The target is a bacterial TfoX family protein, with the sequence: MAFDPGLAQRIREVLGPRPDVGERQMFGGIAFMVGGHMAVGVVGDVLMARVGPQRYAAALQQPHVRPMDFTGKPLTGYVYVDPPGIAEDDALAAWVSACTAFVSALPPKAPKASRPPRRAAR

The starting binder is a 93-residue miniprotein of four helices: GKEDYEEERRLQKVLEKIYDKLLLIYDKLGDYKKQAEAFDEMWDIAFDVETPEMLDIALYNFMQALRRGGFSKKEQRKHKKRLSKKILEKMKQ

Structure prediction before any mutation:
Amino acid sequence: MAFDPGLAQRIREVLGPRPDVGERQMFGGIAFMVGGHMAVGVVGDVLMARVGPQRYAAALQQPHVRPMDFTGKPLTGYVYVDPPGIAEDDALAAWVSACTAFVSALPPKAPKASRPPRRAAR
Amino acid sequence: GKEDYEEERRLQKVLEKIYDKLLLIYDKLGDYKKQAEAFDEMWDIAFDVETPEMLDIALYNFMQALRRGGFSKKEQRKHKKRLSKKILEKMKQ
């Protein structure tokens, strides 16, 4: 398993039972969806957090936070939080709540049935 | 038509689950070369996902599989450059 199931369970406990919450396990990681938007995810033992553009600069000033720039270009509004930054339950809850608050303010995504799969050439 | 589109989408989700199980199996077996090869095969499917953040996760884990599987640093950089470009294009949408 390429993600820490303990961290994933801690995230589930913060999110609680909500009808707008989903999980996507893919590529050895997990993403937690709120209203069809990725709010947080887990890669290894690292939290991936969508804090949004307004909170981004402040988030990067916090200890144990890194830009999400593995592709070579930072993705504005997304950070990685390393294990020391999420060791305390209150710290994890603050990250998860900030991310869910941000994505809950976005327009809900259309159902996946409207997204074309691999058929652009047809 | 609409039913053909929905059937293809359903088949893609099944393939995603199969590949994710293969990645887990090869990880447990310690066969990181086969894990990397399975990752490479699933990229054609992966770029149809609606959550482009999952592509960053995929690239991170693919690069780990290449490293653990003994692929040269030149091969690792070639894969990373190619896939990073495609991921960044997808995220602009």

The site combines β-strands and loops. The target's strands supply nonpolar and aromatic side chains, including M26, V43, M48, Y78 and Y80, along with the charged R24. Two of its loops present F27 and F70, and its C-terminal tail carries an arginine- and proline-rich stretch from R115 to R119. Helix 3 of the binder lies across the strands, helices 1 and 2 meet F27 and the tail, and helix 4 follows the F70 loop.

All structures and binding effects here are computed, so they are plausible estimates rather than measurements. Each variant makes one replacement in the reference, the best binder so far, and is compared with it.

The replacement D44→W puts a large aromatic ring on helix 2, where the aspartate only grazes target R118. The variant is expected to bind about as well as the starting design, which remains the reference. The tryptophan rests against target R119, but this contact with a presumably mobile tail seems to bring no net benefit.

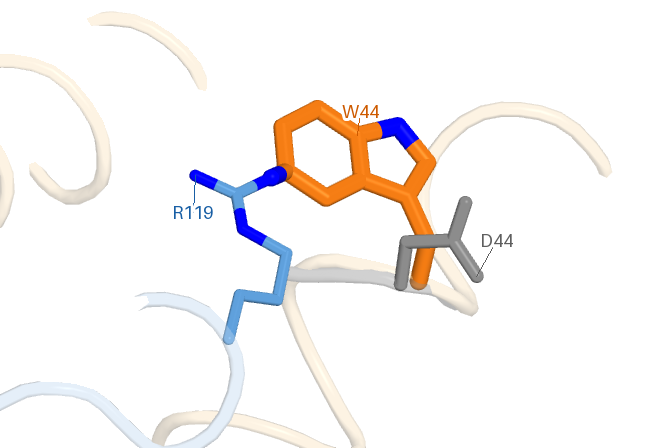
D44→W beside target R119, with the old side chain in gray, the new one in orange and target residues in blue. The close-ups each come from a single predicted structure, whose polar contacts are dashed; the discussion ignores those that don't recur across predictions.

On helix 3, L59→R replaces a leucine that lies against target F70. This variant is expected to be a much stronger binder and becomes the reference. The arginine keeps the F70 contact and adds a hydrogen bond to target Y80. Its hydrocarbon stem can do some of leucine's work while its tip reaches a polar partner, which may explain the gain, although packing around target M26 and F27 also shifts.

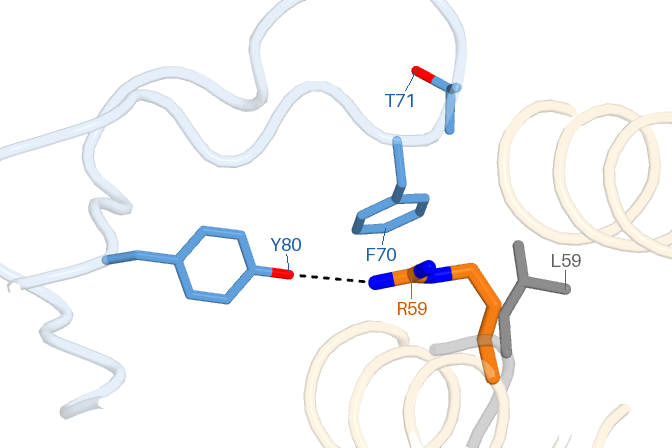
L59→R with target F70, T71 and Y80.

In the loop before helix 3, binder E50 forms a salt bridge with target R24 and touches F27. With E50→L, a much weaker binder is expected, so the glutamate stays. Leucine reaches target M26 but cannot pair with R24, and binder R59 loses its hydrogen bond to target Y80. The new nonpolar contact is probably poor compensation for the missing charge pair.

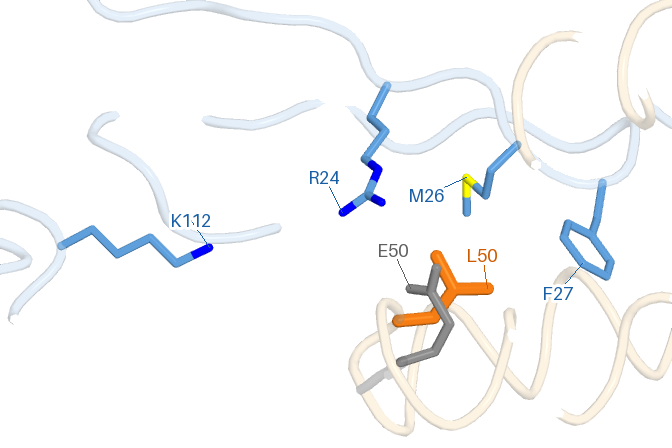
E50→L with target R24, M26, F27 and K112.

Y60→F removes the hydroxyl from a helix 3 ring that sits on target V43. Predicted binding is essentially unchanged, and the reference keeps its tyrosine. Phenylalanine covers the same valine, suggesting that the ring makes this contact and the hydroxyl is dispensable.

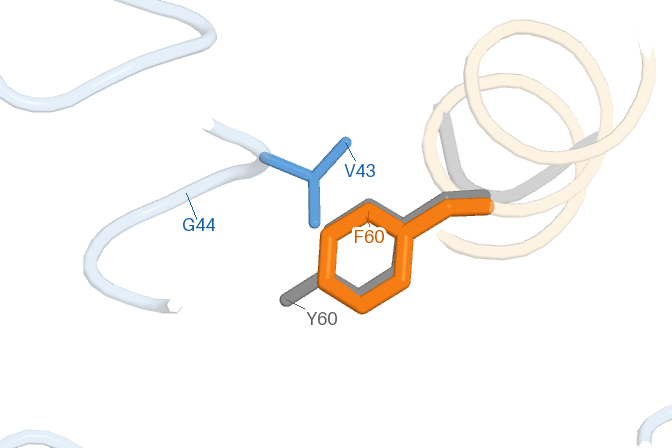
Y60→F with target V43 and G44.

On helix 2, F39→S exchanges a ring in contact with target M1 for a small polar group. The result is expected to be a far weaker binder and is set aside. No reliable placement on the target emerges, so new contacts cannot be described. Phenylalanine may support the binder's own helical packing as well as the interface, but that is conjecture.

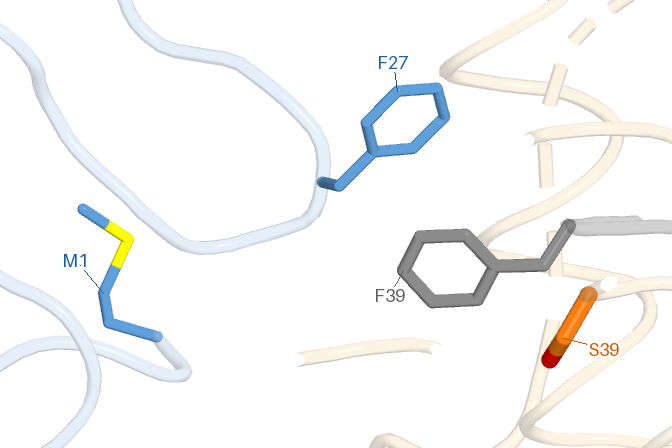
F39→S with target M1 and F27.

E6→A shortens a helix 1 glutamate that has no consistent contact with the target. Expected binding stays level, and the reference stands. Alanine finds no partner either, as befits a position outside the interface.

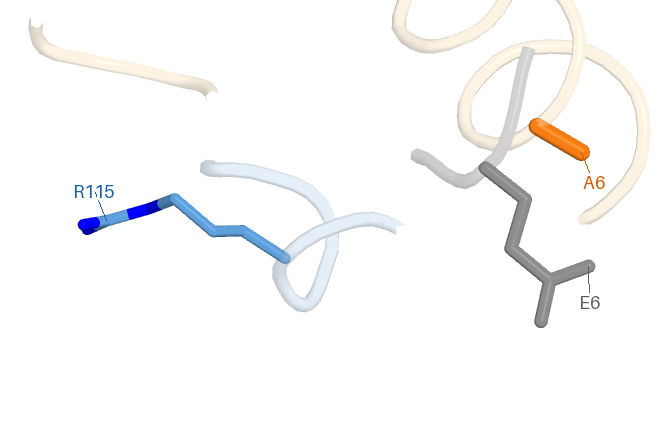
E6→A with target R115.

K86→D reverses a charge on helix 4, where the lysine has no lasting partner on the target. The variant is expected to be a stronger binder, and D86 joins R59 in the reference. The aspartate forms a salt bridge with target R118, while binder Y5, E8 and R9 gain contacts along target R115 to P117. A negative charge probably suits this arginine-rich tail better than a positive one and helps it settle against the binder.

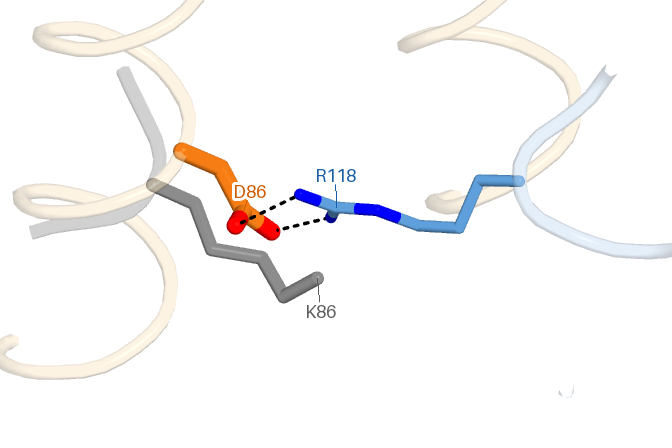
K86→D with target R118.

Binder E8, on helix 1, now leans on target P117. The replacement E8→Y leaves predicted binding much as it was and is not carried forward. Tyrosine keeps the proline contact, lies against target R119 and hydrogen-bonds to its backbone. The contacts alone do not explain why these additions bring no gain.

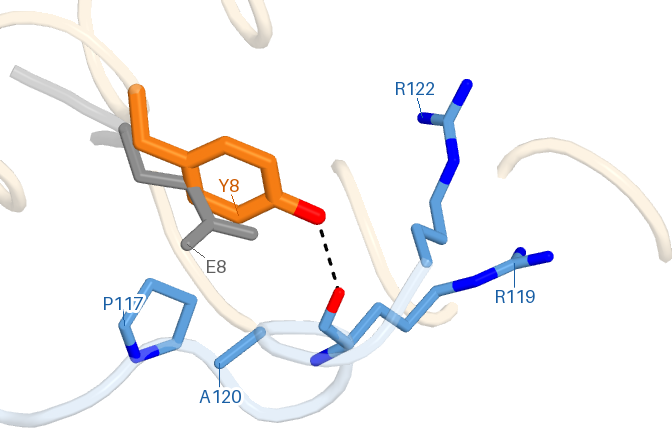
E8→Y with target P117, R119, A120 and R122.

N61→R lengthens a helix 3 side chain that touches target M1 and hydrogen-bonds to the backbone of target F27 and G28. A weaker binder is expected, and the asparagine is retained. Arginine reaches target A2 and V43 and keeps the bond to F27, but not the one to G28. Binder L23, L24 and D27 also lose interactions with target M1. A long, positively charged side chain may unsettle the packing around the target's N-terminus.

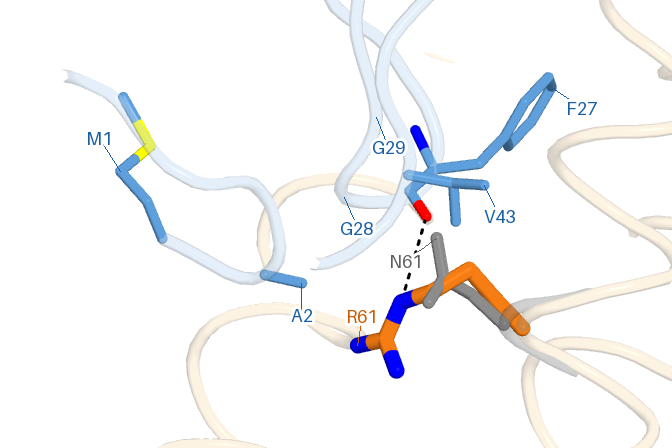
N61→R with target M1, A2, F27, G28 and V43.

Also on helix 3, D56 touches target M68 and hydrogen-bonds to target Y80. The D56→L variant is expected to be a stronger binder, and the reference now carries L56, R59 and D86. Leucine nestles among target M48, M68, F70, L75 and Y78, and neighbouring binder I57 gains contacts with target I30 and A31. Burying a carboxylate is costly, so filling this hydrophobic pocket with leucine probably outweighs the loss of the hydrogen bonds to Y80 from both binder positions 56 and 59.

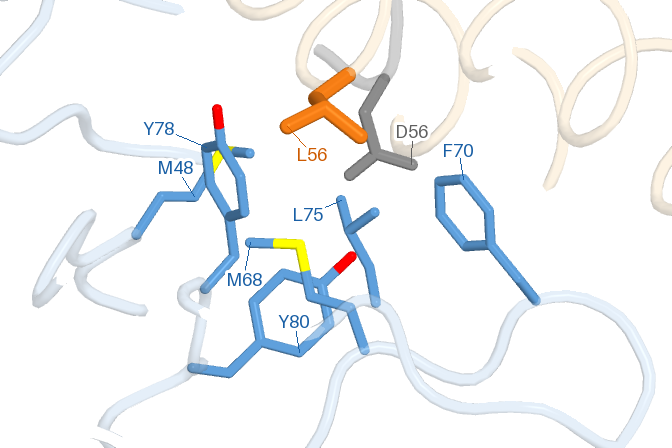
D56→L with target M48, M68, F70, L75, Y78 and Y80.

D27→S alters a helix 1 aspartate that touches target M1 and hydrogen-bonds to its backbone. The variant is expected to be neither stronger nor weaker as a binder, so the reference holds. Serine makes no persistent target contact, which suggests that this link to the N-terminus contributes little.

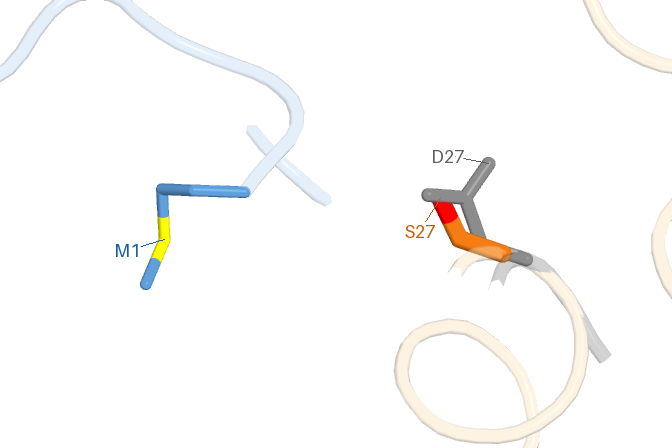
D27→S with target M1.

E50→V places a branched nonpolar residue in the binder loop, where glutamate pairs with target R24 and touches F27. This variant is expected to be a weaker binder and is dropped. Like leucine, valine contacts target M26 and gives up the salt bridge, and here binder Y5 also loses its hold on the target's tail. The two losses together point to the negative charge as the useful feature at position 50.

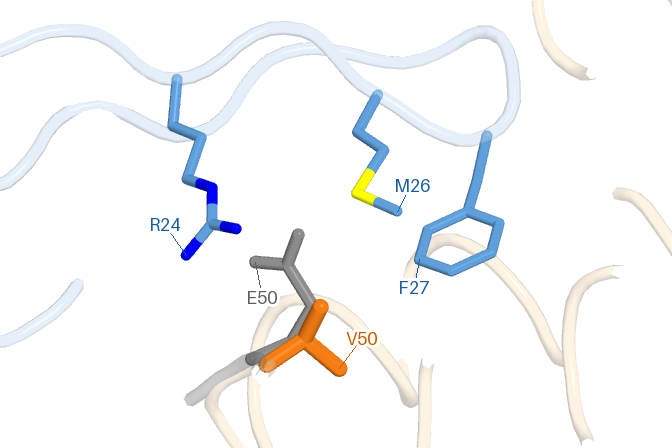
E50→V with target R24, M26 and F27.

Near the start of helix 1, Y5 lies along target R115, P116 and P117. After Y5→L, predicted binding is comparable, and the tyrosine remains. Leucine only brushes the tail, while binder I45 picks up a contact with target R119. Close aromatic packing at position 5 therefore appears optional.

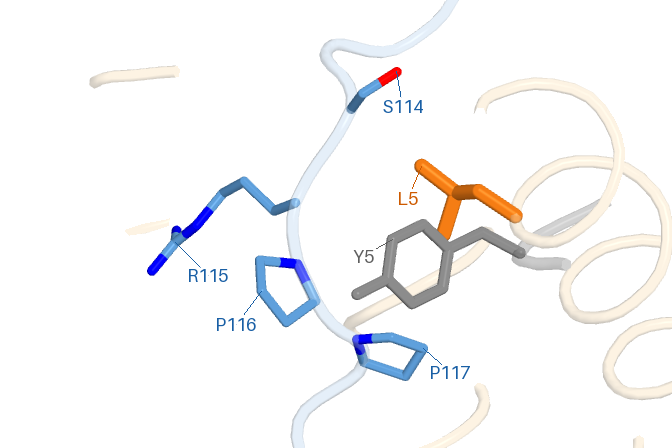
Y5→L with target S114, R115, P116 and P117.

N61→W brings a bulky ring to the position where asparagine meets target M1 and the backbone of F27 and G28. The variant is expected to bind on a par with the reference and is not adopted. Tryptophan spreads over target M1, A2, G28, V43 and G44, with a hydrogen bond to the G28 backbone. Since so large a residue fits, arginine's difficulty more likely comes from charge or flexibility than from size.

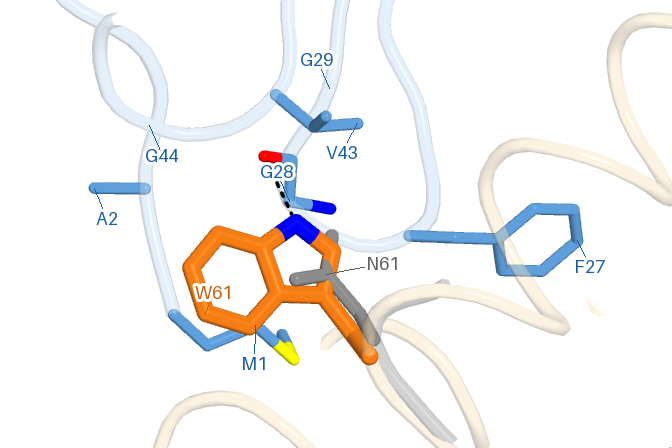
N61→W with target M1, A2, F27, G28, V43 and G44.

D27→V puts a nonpolar side chain in place of the binder aspartate bonded to the backbone of target M1. No appreciable change in binding is expected, and the reference is kept. Valine touches M1 without the hydrogen bond. As with serine, the bond seems expendable.

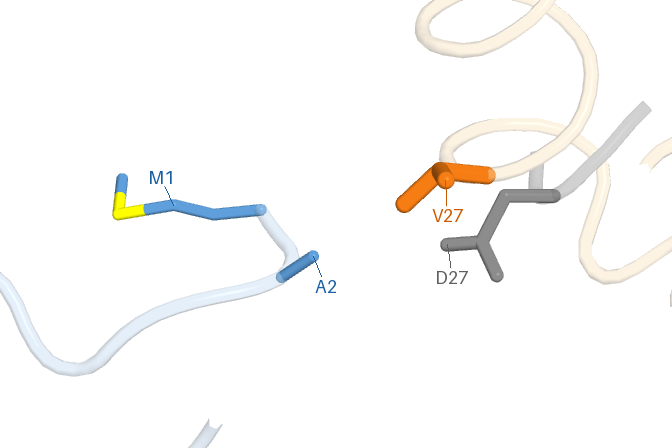
D27→V with target M1 and A2.

On helix 1, R9→K preserves the charge of a residue that hydrogen-bonds to the backbone of target R115. The variant is expected to be a similar binder, so arginine stays. Lysine has no regular partner, and binder Y5 and E8 lose contacts with the tail's prolines. This again suggests that helix 1's grip on the tail matters little.

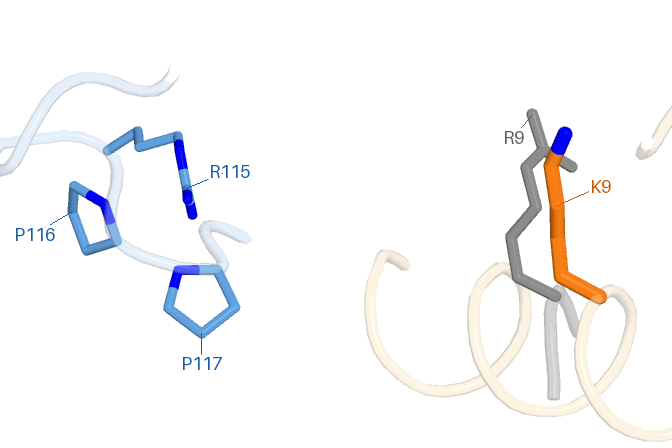
R9→K with target R115, P116 and P117.

N61→T substitutes a short hydroxyl-bearing side chain for the amide that bonds to the backbone of target F27 and G28. Predicted binding is about the same, leaving the reference in place. Threonine touches target M1 and F27 and keeps only the bond to F27. Arginine keeps that same bond, so losing the one to G28 is unlikely by itself to explain its poorer result.

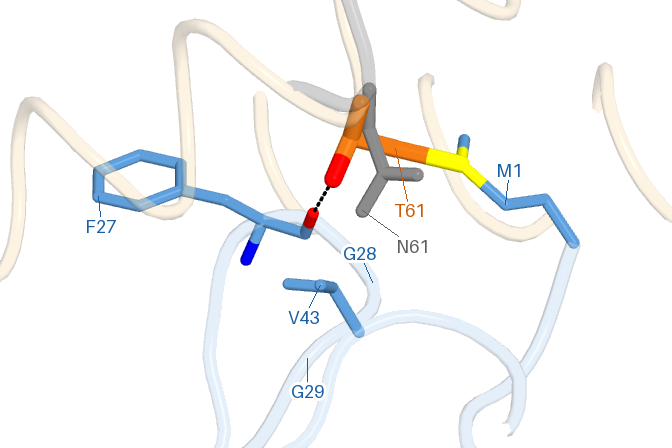
N61→T with target M1, F27, G28, G29 and V43.

L24→M exchanges one nonpolar residue for another on helix 1, where leucine makes only glancing contact with target M1. The variant is expected to bind much like the reference and is not retained. Methionine also just skims M1, so the interface apparently changes little.

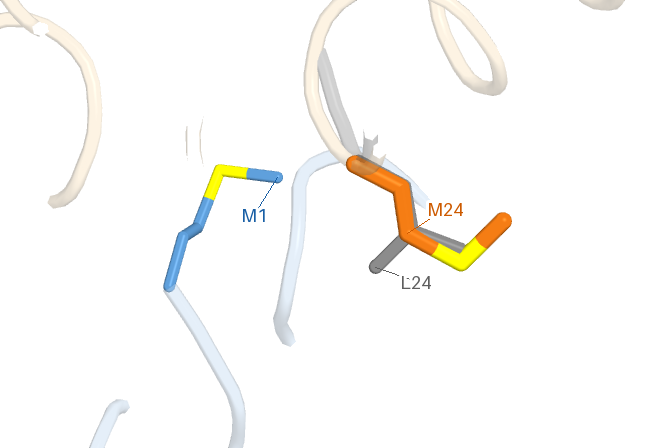
L24→M with target M1.

The best design overall carries D56→L, L59→R and K86→D, and is expected to be a much stronger binder than the start, with a confidently modelled interface. Its sequence is: GKEDYEEERRLQKVLEKIYDKLLLIYDKLGDYKKQAEAFDEMWDIAFDVETPEMLLIARYNFMQALRRGGFSKKEQRKHKKRLSKDILEKMKQ

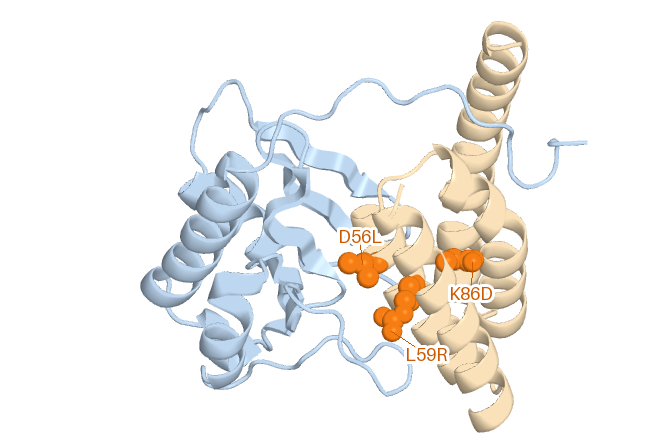
The whole final complex, with the target in pale blue, the binder in pale orange and the side chains that differ from the start as orange spheres.

Against this target, the predictions favor a binder anchored by helix 3. Position 56 is best served by a hydrophobic side chain such as leucine, seated among target M48, M68, F70, L75 and Y78. Position 59 favors arginine, which lies against target F70 and offers a hydrogen bond, made in the final design to the backbone of target D69. Around this core, acidic residues at binder positions 50 and 86 complement target R24 and R118, and phenylalanine is worth keeping at binder position 39.

The predictions disfavor nonpolar residues at binder position 50, serine at 39 and a buried aspartate at 56. Position 61 accepts neutral side chains of quite different sizes that hydrogen-bond to the backbone of target F27 or G28, but arginine is best avoided there. Binder positions 5, 6, 8, 9, 24, 27, 44 and 60 tolerate the replacements tried, and extra aromatic packing on the target's tail brings no predicted advantage.